Researcher: This site poses a chemical problem: a binder has to cover exposed hydrophobic side chains while accommodating the charged ones beside them. The target is a response regulatory domain-containing protein from Thalassobaculum, and the binder is an 87-residue minibinder.

Target sequence: MGPRTALVADDCALTREVHADLLRSIGLAVTAVGSGNAAAEAVRRAIAAHRRVYDLTLLDFDMADGDGLSSARQIRSAQAGLWAAPLLCVTGHRLDRVEPACFAAGFDAVLSKPFRLETVARWLRNPAVG

Starting binder: MYKKELIELAEKVDESLEELEKAAEKKSIDDEEKKEAAQEFIVYLRAYIENVVELLESGIMSEKRFIKRMKKAQRLIARIYAEFMAQ

Backbone model:
């Protein structure tokens, strides 16, 4: 019964650090990676090693090595048959421009950068039953 | 009691961020991409500070953790200085 876990992906080192630290400040154990492909790898490793998914995944929309859409598709594929934990996209783009593609890729929500921690925390306080 | 120490720390962090903002605006950054990145990081650091204050005010974050996070913000500001303003 360890702490709740989160995965953060952003190819900008400072933004990645800020996002990880914010989530850690509300008690999450955070794995932070620099690309969408690294995020998908982290998910596959967590499932293979412990048969667990991250309790929350936060992906940047634009990343050089596997963007957010590609990463989300890989993550949802890896989670097939397991709990579809909250998968959130953060973006500097206009939300109406990216939301349709994000939802199609399997994101549960799209947030503007910078995001409010309260908005992200709500996904942890509203767990789906089943 | 915590109010004075917390206020002083938050003011120091805000002053450091203001100094970084002025340096980014005044000092010519050789790479336009780096200049834009530094300005975006400043926006993120302001949001970070605001989120941490909100956690303290809502009772979720302890004073000890707040101080740790504000000192973290100071280190992030210094890191931006080193990465983007040093020549």
């Amino acid at each position: 019964m360890g702490p709740r876990t989160a995965l953060v992906a952003d190819d900008c080192a400072l933004t990645r650090e800020v996002h990880a630290d914010l989530l850690r400040s509300i008690g999450l154990a955070v794995t932070a990676v620099g690309s969408g492909n690294a995020a998908a790898e982290a998910v596959r490793r967590a499932i293979a090693a412990h048969r667990r998914v991250y309790d929350l995944t936060l992906l940047d929309f634009d990343m050089a090595d596997g963007d957010g859409l590609s990463s989300a598709r890989q993550i949802r594929s890896a989670q097939a048959g397991l709990w579809a934990a909250p998968l959130l996209c953060v973006t500097g783009h206009r939300l109406d421009r990216v939301e349709p593609a994000c939802f199609a890729a399997g994101f549960d929500a799209v947030l503007s950068k910078p995001f409010r921690l309260e908005t992200v925390a709500r996904w942890l306080r509203n767990p789906a039953v089943g | 009691m915590y109010k004075k120490e917390l206020i002083e720390l938050a003011e120091k962090v805000d002053e450091s961020l203001e100094e970084l903002e002025k340096a980014a605006e005044k000092k010519s950054i050789d790479d336009e991409e780096k200049k834009e990145a530094a300005q975006e990081f400043i926006v993120y650091l302001r949001a970070y500070i605001e989120n941490v204050v909100e956690l303290l005010e809502s009772g979720i974050m302890s004073e000890k953790r707040f101080i740790k996070r504000m000192k973290k913000a100071q280190r992030l500001i210094a890191r931006i200085y080193a990465e983007f303003m040093a020549q």

Modeller: The structures and binding effects here are all computed, not measured. The binder meets the target with its second and third helices. Each variant mutates the binder and is compared with the baseline, the best design so far.

Researcher: Does changing leucine 45 to serine, alanine 47 to methionine and arginine 65 to asparagine weaken binding?

Modeller: Yes, it is predicted to. In the baseline, Leu45 grazes target Val18, Ala47 rests on target Pro114, and Arg65 hydrogen-bonds to the backbone of target Ser25. The variant has no reliable placement, so no single mutation can be blamed.

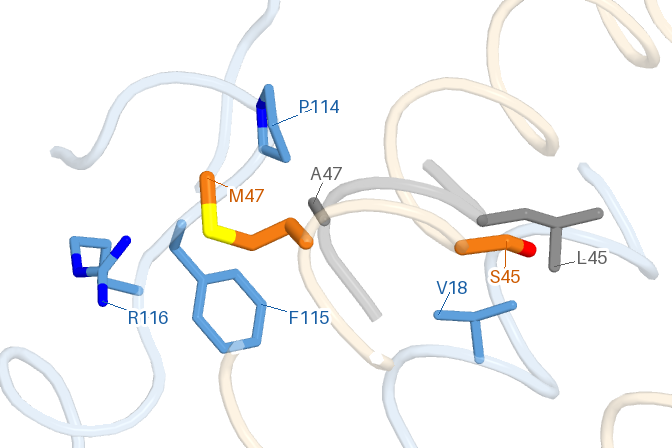
Alanine 47 to methionine and leucine 45 to serine near target Val18 and Pro114, with old side chains gray, new ones orange and target residues blue. Here and below, any dashes link polar atoms that lie close in one sampled model; the discussion ignores those that don't recur across predictions.

Researcher: Is aspartate 31 to histidine, with phenylalanine 41 to methionine and arginine 69 to tyrosine, likely to hurt the interaction?

Modeller: Yes, the prediction is weaker, with no dependable pose. Loop residue Asp31 has no steady contact, while Phe41 covers target Cys12 and Leu14. Tyrosine cannot reproduce Arg69's salt bridge to target Asp21, which may contribute.

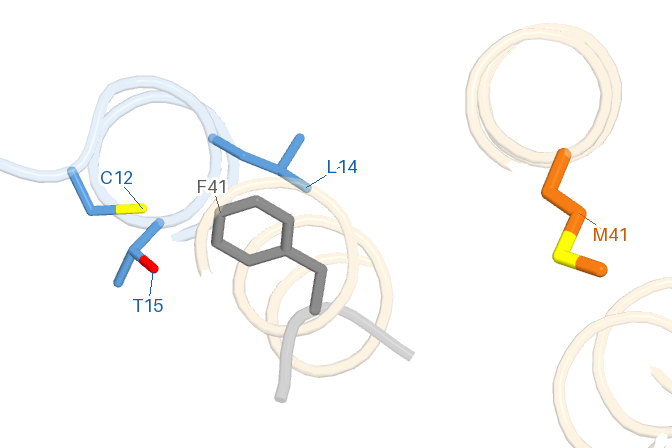
Phenylalanine 41 to methionine, overlaid on the earlier pose, near target Cys12, Leu14 and Thr15.

Researcher: Does leucine 76 to isoleucine leave affinity intact?

Modeller: No, predicted affinity drops. Leu76, on the third helix, lies against target Leu14, and with isoleucine the placement becomes uncertain. Both are hydrophobic, so branching next to the backbone may be the difficulty.

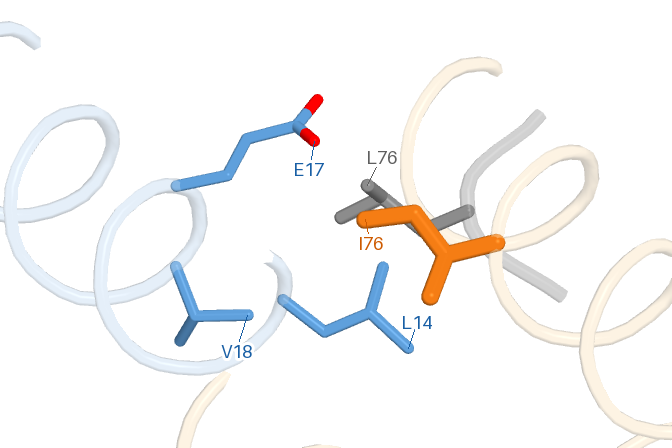
Leucine 76 to isoleucine near target Leu14, Glu17 and Val18.

Researcher: Would tyrosine 48 to methionine, arginine 65 to leucine and arginine 69 to methionine be worth keeping?

Modeller: Not especially; computed binding barely changes. Tyr48 touches target Val18, Asp21 and Leu22 and hydrogen-bonds to Asp21, whereas Met48 reaches only Val18. Leu65 and Met69 still touch target Ser25 and Asp21, respectively, without the polar bonds. Those bonds appear dispensable in this combination.

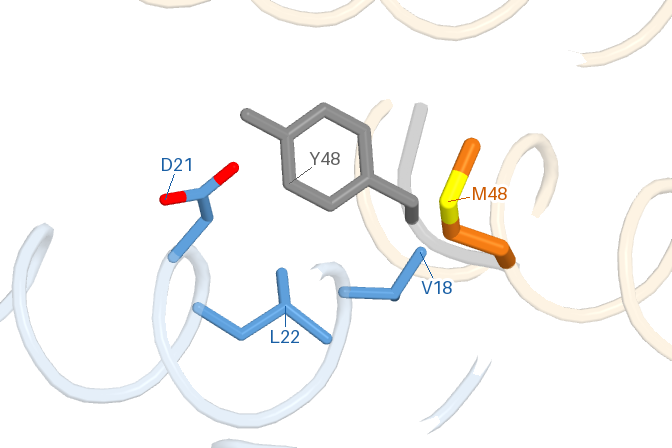
Tyrosine 48 to methionine near target Val18, Asp21 and Leu22.

Researcher: What would you expect from leucine 76 to phenylalanine?

Modeller: Expect roughly unchanged binding. The ring extends beyond target Leu14 to Glu17 and Val18, but binder Lys72 loses its salt bridge to Glu17. The two effects may cancel, and the starting design remains the baseline.

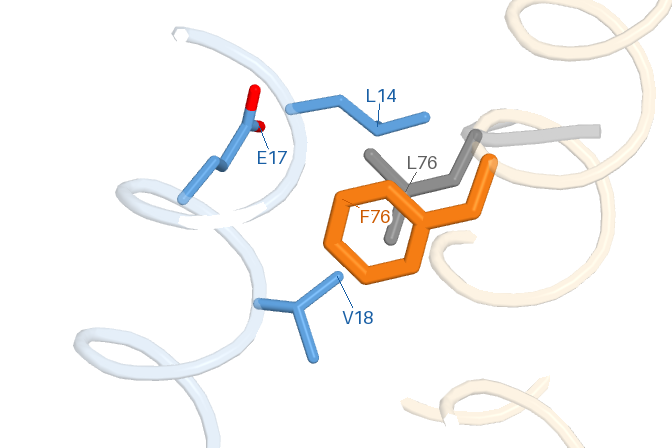
Leucine 76 to phenylalanine near target Leu14, Glu17 and Val18.

Researcher: Does arginine 65 to leucine with arginine 69 to tyrosine bind less or more avidly than the baseline?

Modeller: Less avidly, by prediction, and with no trustworthy pose. The arginines' bonds to target Ser25 and Asp21 cannot form, but the methionine-containing variant tolerates that. Tyr69 recurs in weaker variants, so its bulky ring is a suspect.

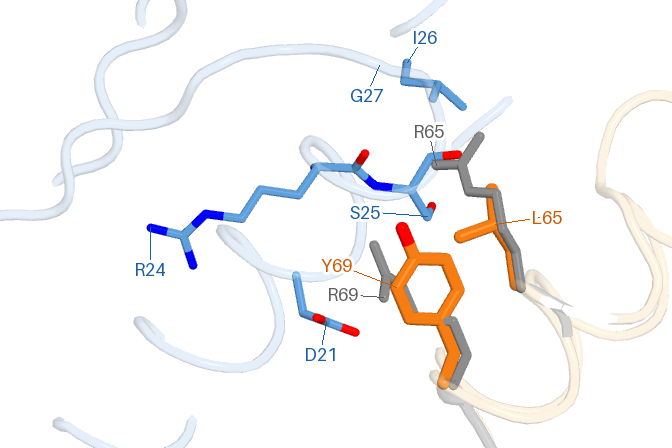
Arginine 69 to tyrosine and arginine 65 to leucine, overlaid on the earlier pose, near target Asp21, Arg24 and Ser25.

Researcher: Does alanine 47 to serine with glutamate 54 to tyrosine weaken binding?

Modeller: No, modelled binding looks unaffected, so the baseline stays. Ser47, still small, keeps target Pro114. Tyr54 gives up a salt bridge to target Arg116 but touches target Glu118, where glutamate puts like charges close together. That may be an even trade.

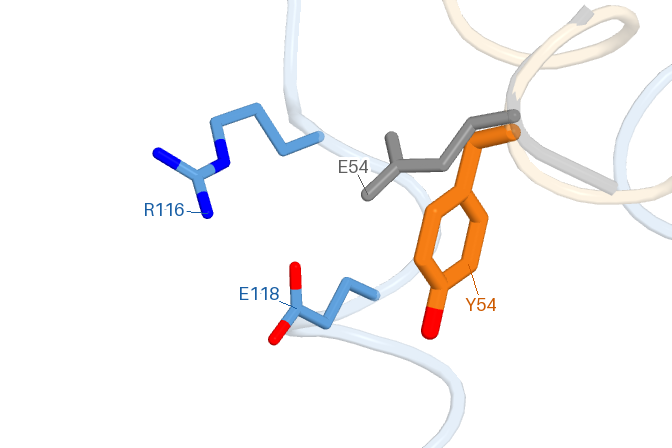
Glutamate 54 to tyrosine near target Arg116 and Glu118.

Researcher: Is phenylalanine 41 to methionine with arginine 65 to lysine likely to hurt?

Modeller: No, it is predicted to help, and this becomes the baseline. Met41 keeps target Leu14 but leaves Cys12, while Lys65 loses the hydrogen bond to target Ser25. These contacts do not explain the gain.

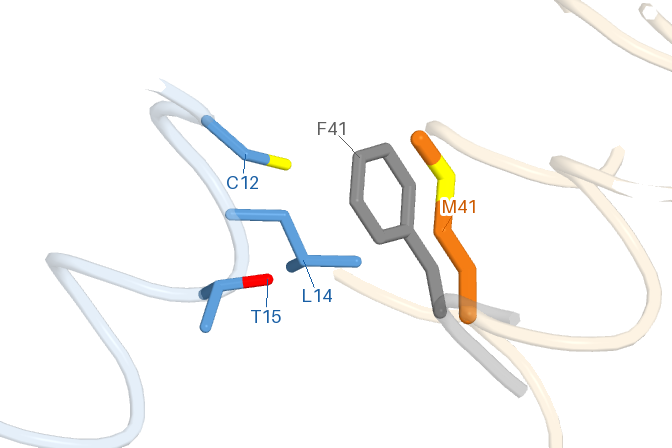
Phenylalanine 41 to methionine near target Cys12, Leu14 and Thr15.

Researcher: Is affinity intact after valine 43 to threonine, glutamate 54 to histidine and lysine 72 to threonine?

Modeller: No, computed affinity falls. Thr43 loses valine's contact with target Pro114, His54 loses the bridge to target Arg116, and Thr72 loses bridges to target Glu17 and Asp21. Binder Leu76 picks up Glu17, apparently too little to compensate.

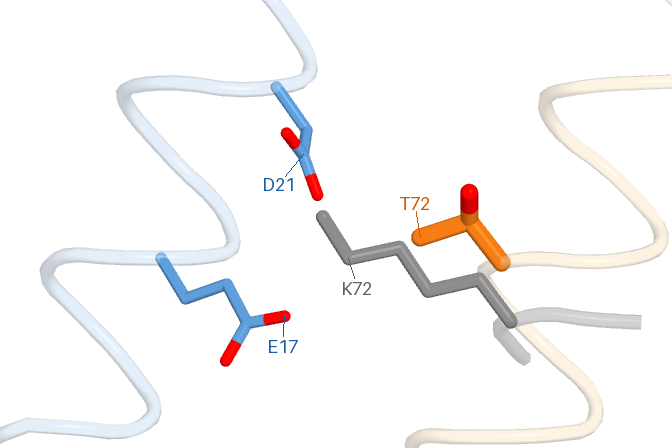
Lysine 72 to threonine near target Glu17 and Asp21.

Researcher: Would methionine 41 to alanine, valine 43 to lysine and asparagine 51 to phenylalanine be worth adopting?

Modeller: No, predicted binding declines sharply, and no convincing pose emerges. The mutations shorten the side chain on target Leu14, put a charge by target Pro114, and remove the amide that hydrogen-bonds to the backbone of target Leu117. Any could matter.

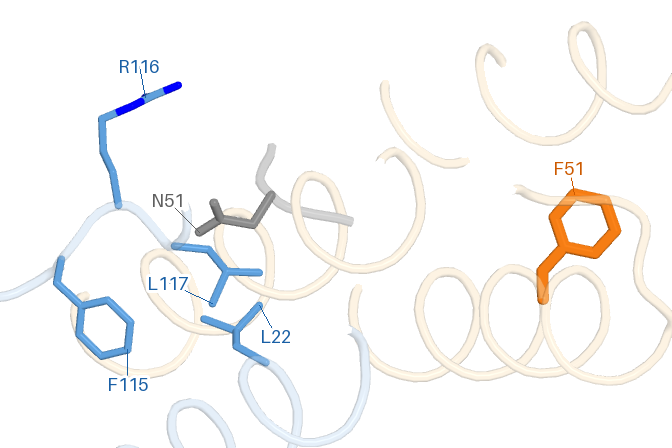
Asparagine 51 to phenylalanine, overlaid on the earlier pose, near target Leu22, Phe115, Arg116 and Leu117.

Researcher: What would you expect from tyrosine 44 to phenylalanine, alanine 47 to valine and arginine 79 to alanine?

Modeller: Expect weaker binding. In the baseline, Tyr44 touches target Thr15, His19, Lys113 and Pro114, Ala47 also meets Pro114, and Arg79 pairs with target Glu17. Crowding or the missing charge could contribute, but the variant's placement is too uncertain to tell.

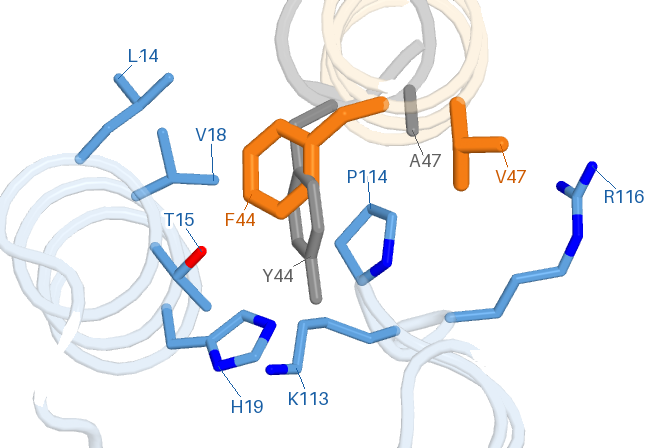
Tyrosine 44 to phenylalanine and alanine 47 to valine near target Thr15, His19, Lys113 and Pro114.

Researcher: Does glutamate 54 to aspartate, with leucine 76 to phenylalanine and phenylalanine 84 to tyrosine, bind less or more avidly?

Modeller: More avidly in the prediction, making it the new baseline. Asp54 keeps the bridge to target Arg116, and binder Asn51 gains a hydrogen bond to the backbone of target Phe115. Phe76 again covers target Leu14, Glu17 and Val18, while binder Lys72 loses Glu17 and binder Tyr44 loses His19. Position 84 has no steady contact either way. Phe76 alone is neutral on the starting design, so the credit stays with the combination.

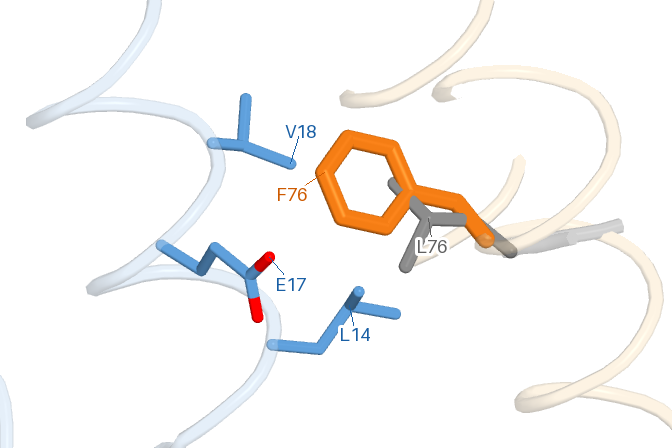
Leucine 76 to phenylalanine near target Leu14, Glu17 and Val18.

Researcher: Does leucine 55 to glutamine weaken binding?

Modeller: Yes, greatly, according to the prediction. Leu55 sits against target Ile26 and Leu117, whereas Gln55 hydrogen-bonds to the backbone of target Ser25. The pose shifts, binder Ala47 leaves target Pro114, and binder Asn51 loses both backbone bonds. Leucine's hydrophobic fit probably holds this end in place.

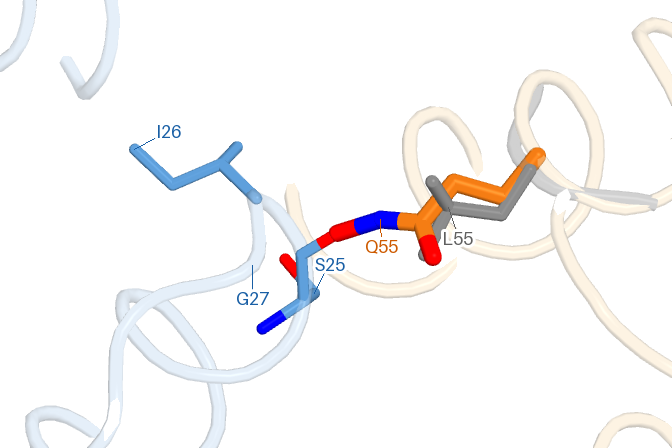
Leucine 55 to glutamine, with the old binder overlaid on the new pose, near target Ser25, Ile26 and Gly27.

Researcher: Is tyrosine 48 to arginine with leucine 55 to valine likely to hurt?

Modeller: Yes, the expected loss is large, with no reliable pose. Arginine could pair with target Asp21, but brings charge near target Val18 and Leu22. Valine may be too short for target Ile26 and Leu117.

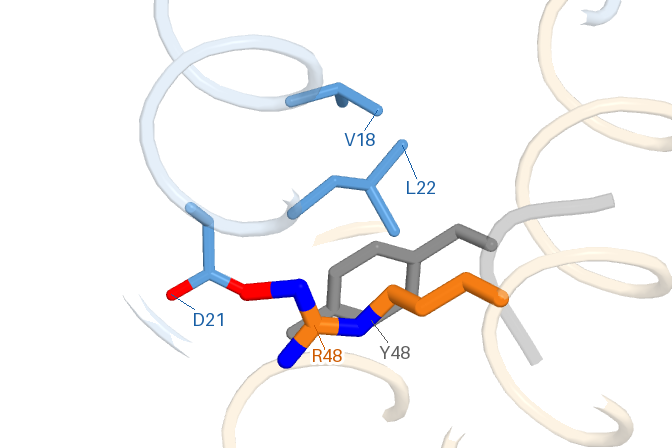
Tyrosine 48 to arginine near target Val18, Asp21 and Leu22.

Researcher: Does leucine 55 to threonine with phenylalanine 76 to tyrosine preserve affinity?

Modeller: No, modelled affinity drops steeply. Tyr76 retains target Leu14, Glu17 and Val18, but the shorter, more polar Thr55 only brushes target Ile26 and Leu117. That points toward position 55 without isolating it.

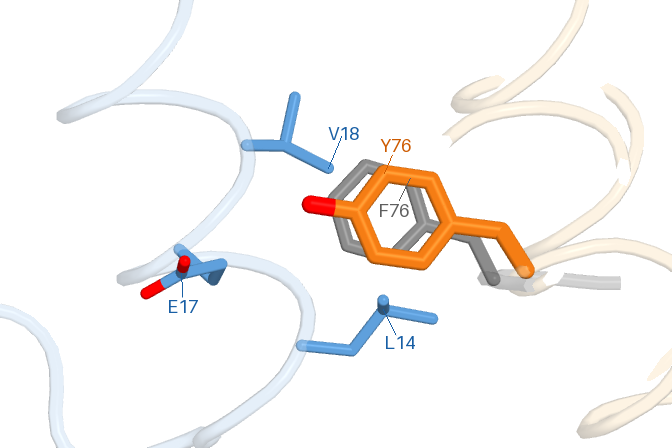
Phenylalanine 76 to tyrosine near target Leu14, Glu17 and Val18.

Researcher: Would alanine 47 to methionine with leucine 55 to glutamine be worth keeping?

Modeller: No, predicted binding declines. Gln55 again turns to target Ser25 in a shifted pose, and Met47 meets target Leu22 instead of Pro114. Binder Tyr48 and Asn51 lose their hydrogen bonds. The decline is smaller than with glutamine alone, so methionine may partly compensate.

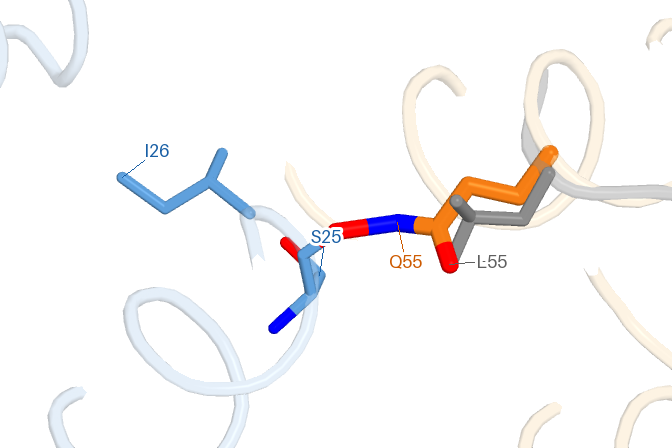
Leucine 55 to glutamine, with the old binder overlaid on the new pose, near target Ser25 and Ile26.

Researcher: What would you expect from tyrosine 48 to phenylalanine?

Modeller: Expect much weaker binding, with the placement in doubt. Only the hydroxyl that bonds to target Asp21 is removed. Yet Met48 also lacks it and is tolerated in an earlier combination, so perhaps a rigid ring here needs the bond more than a flexible chain does.

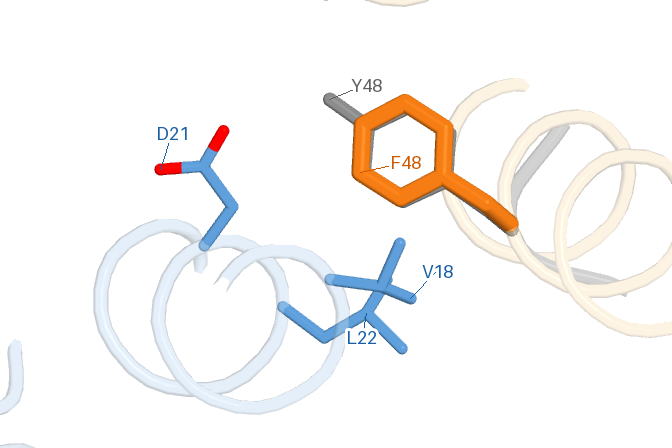
Tyrosine 48 to phenylalanine near target Val18, Asp21 and Leu22.

Researcher: Does tyrosine 48 to phenylalanine, with phenylalanine 76 to tyrosine and arginine 79 to lysine, bind less or more avidly?

Modeller: Far less avidly, by computation. Phe48 keeps target Val18 and Leu22 but loses Asp21. Tyr76 hydrogen-bonds to Asp21 and leaves Val18, while Lys79 loses the bridge to target Glu17. Supplying the hydroxyl from another position brings no rescue here.

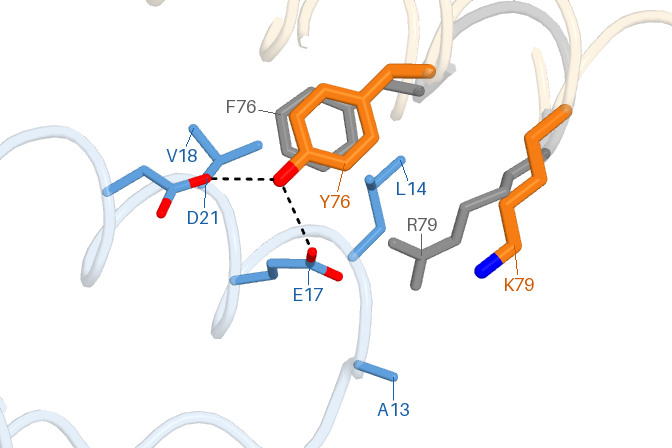
Phenylalanine 76 to tyrosine and arginine 79 to lysine near target Leu14, Glu17, Val18 and Asp21.

Researcher: Does tyrosine 44 to isoleucine weaken binding?

Modeller: No, it is predicted to strengthen it greatly, and the mutation is kept. Ile44 retains target Lys113 and Pro114 and exchanges Thr15 for Val18. A compact aliphatic side chain probably fits between the valine and proline better than a ring.

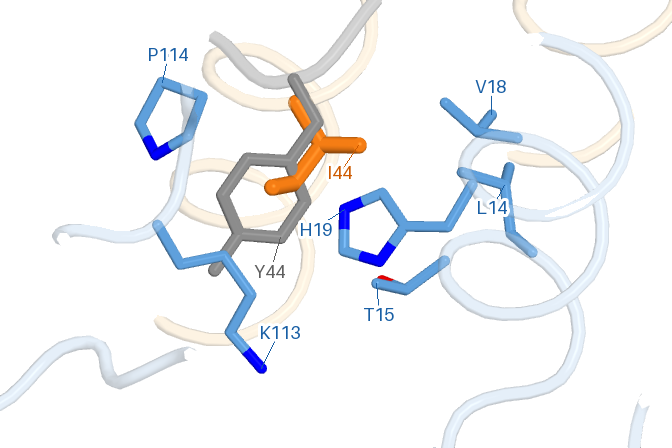
Tyrosine 44 to isoleucine near target Thr15, Val18, Lys113 and Pro114.

Researcher: Which design is best overall?

Modeller: That one, which carries Met41, Ile44, Asp54, Lys65, Phe76 and Tyr84. It is predicted to bind far better than the start, with a confidently modelled interface.

Final binder: MYKKELIELAEKVDESLEELEKAAEKKSIDDEEKKEAAQEMIVILRAYIENVVDLLESGIMSEKKFIKRMKKAQRFIARIYAEYMAQ

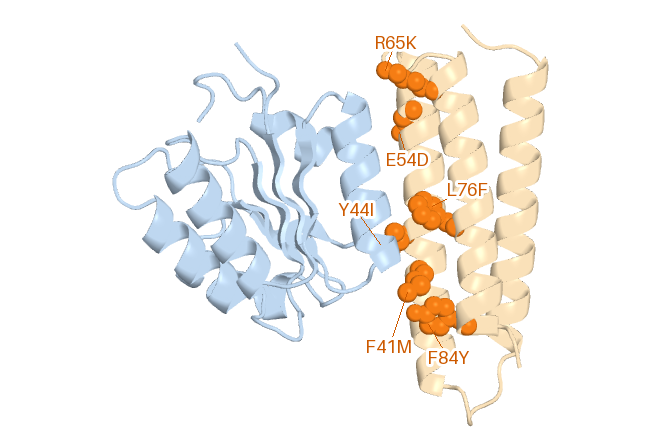
The final complex, with the target pale blue, the binder pale orange and side chains that differ from the start as orange spheres.

Researcher: What does this target want from a binder?

Modeller: The predictions favor Ile44 against target Val18 and Pro114, Leu55 against target Ile26 and Leu117, and Tyr48 covering target Val18 and Leu22 while bonding to Asp21. Single mutations support these three. With less direct evidence, they favor hydrophobic Met41 and Phe76 around target Leu14, a small residue at 47, and Asn51 to bond with the target backbone. At the rim, binder Arg69, Lys72 and Arg79 meet target Asp21 and Glu17, and binder Asp54 meets target Arg116, although some of these bridges appear expendable. The predictions argue against polar or shorter residues at 55, phenylalanine at 48, isoleucine at 76 and, more tentatively, tyrosine at 69.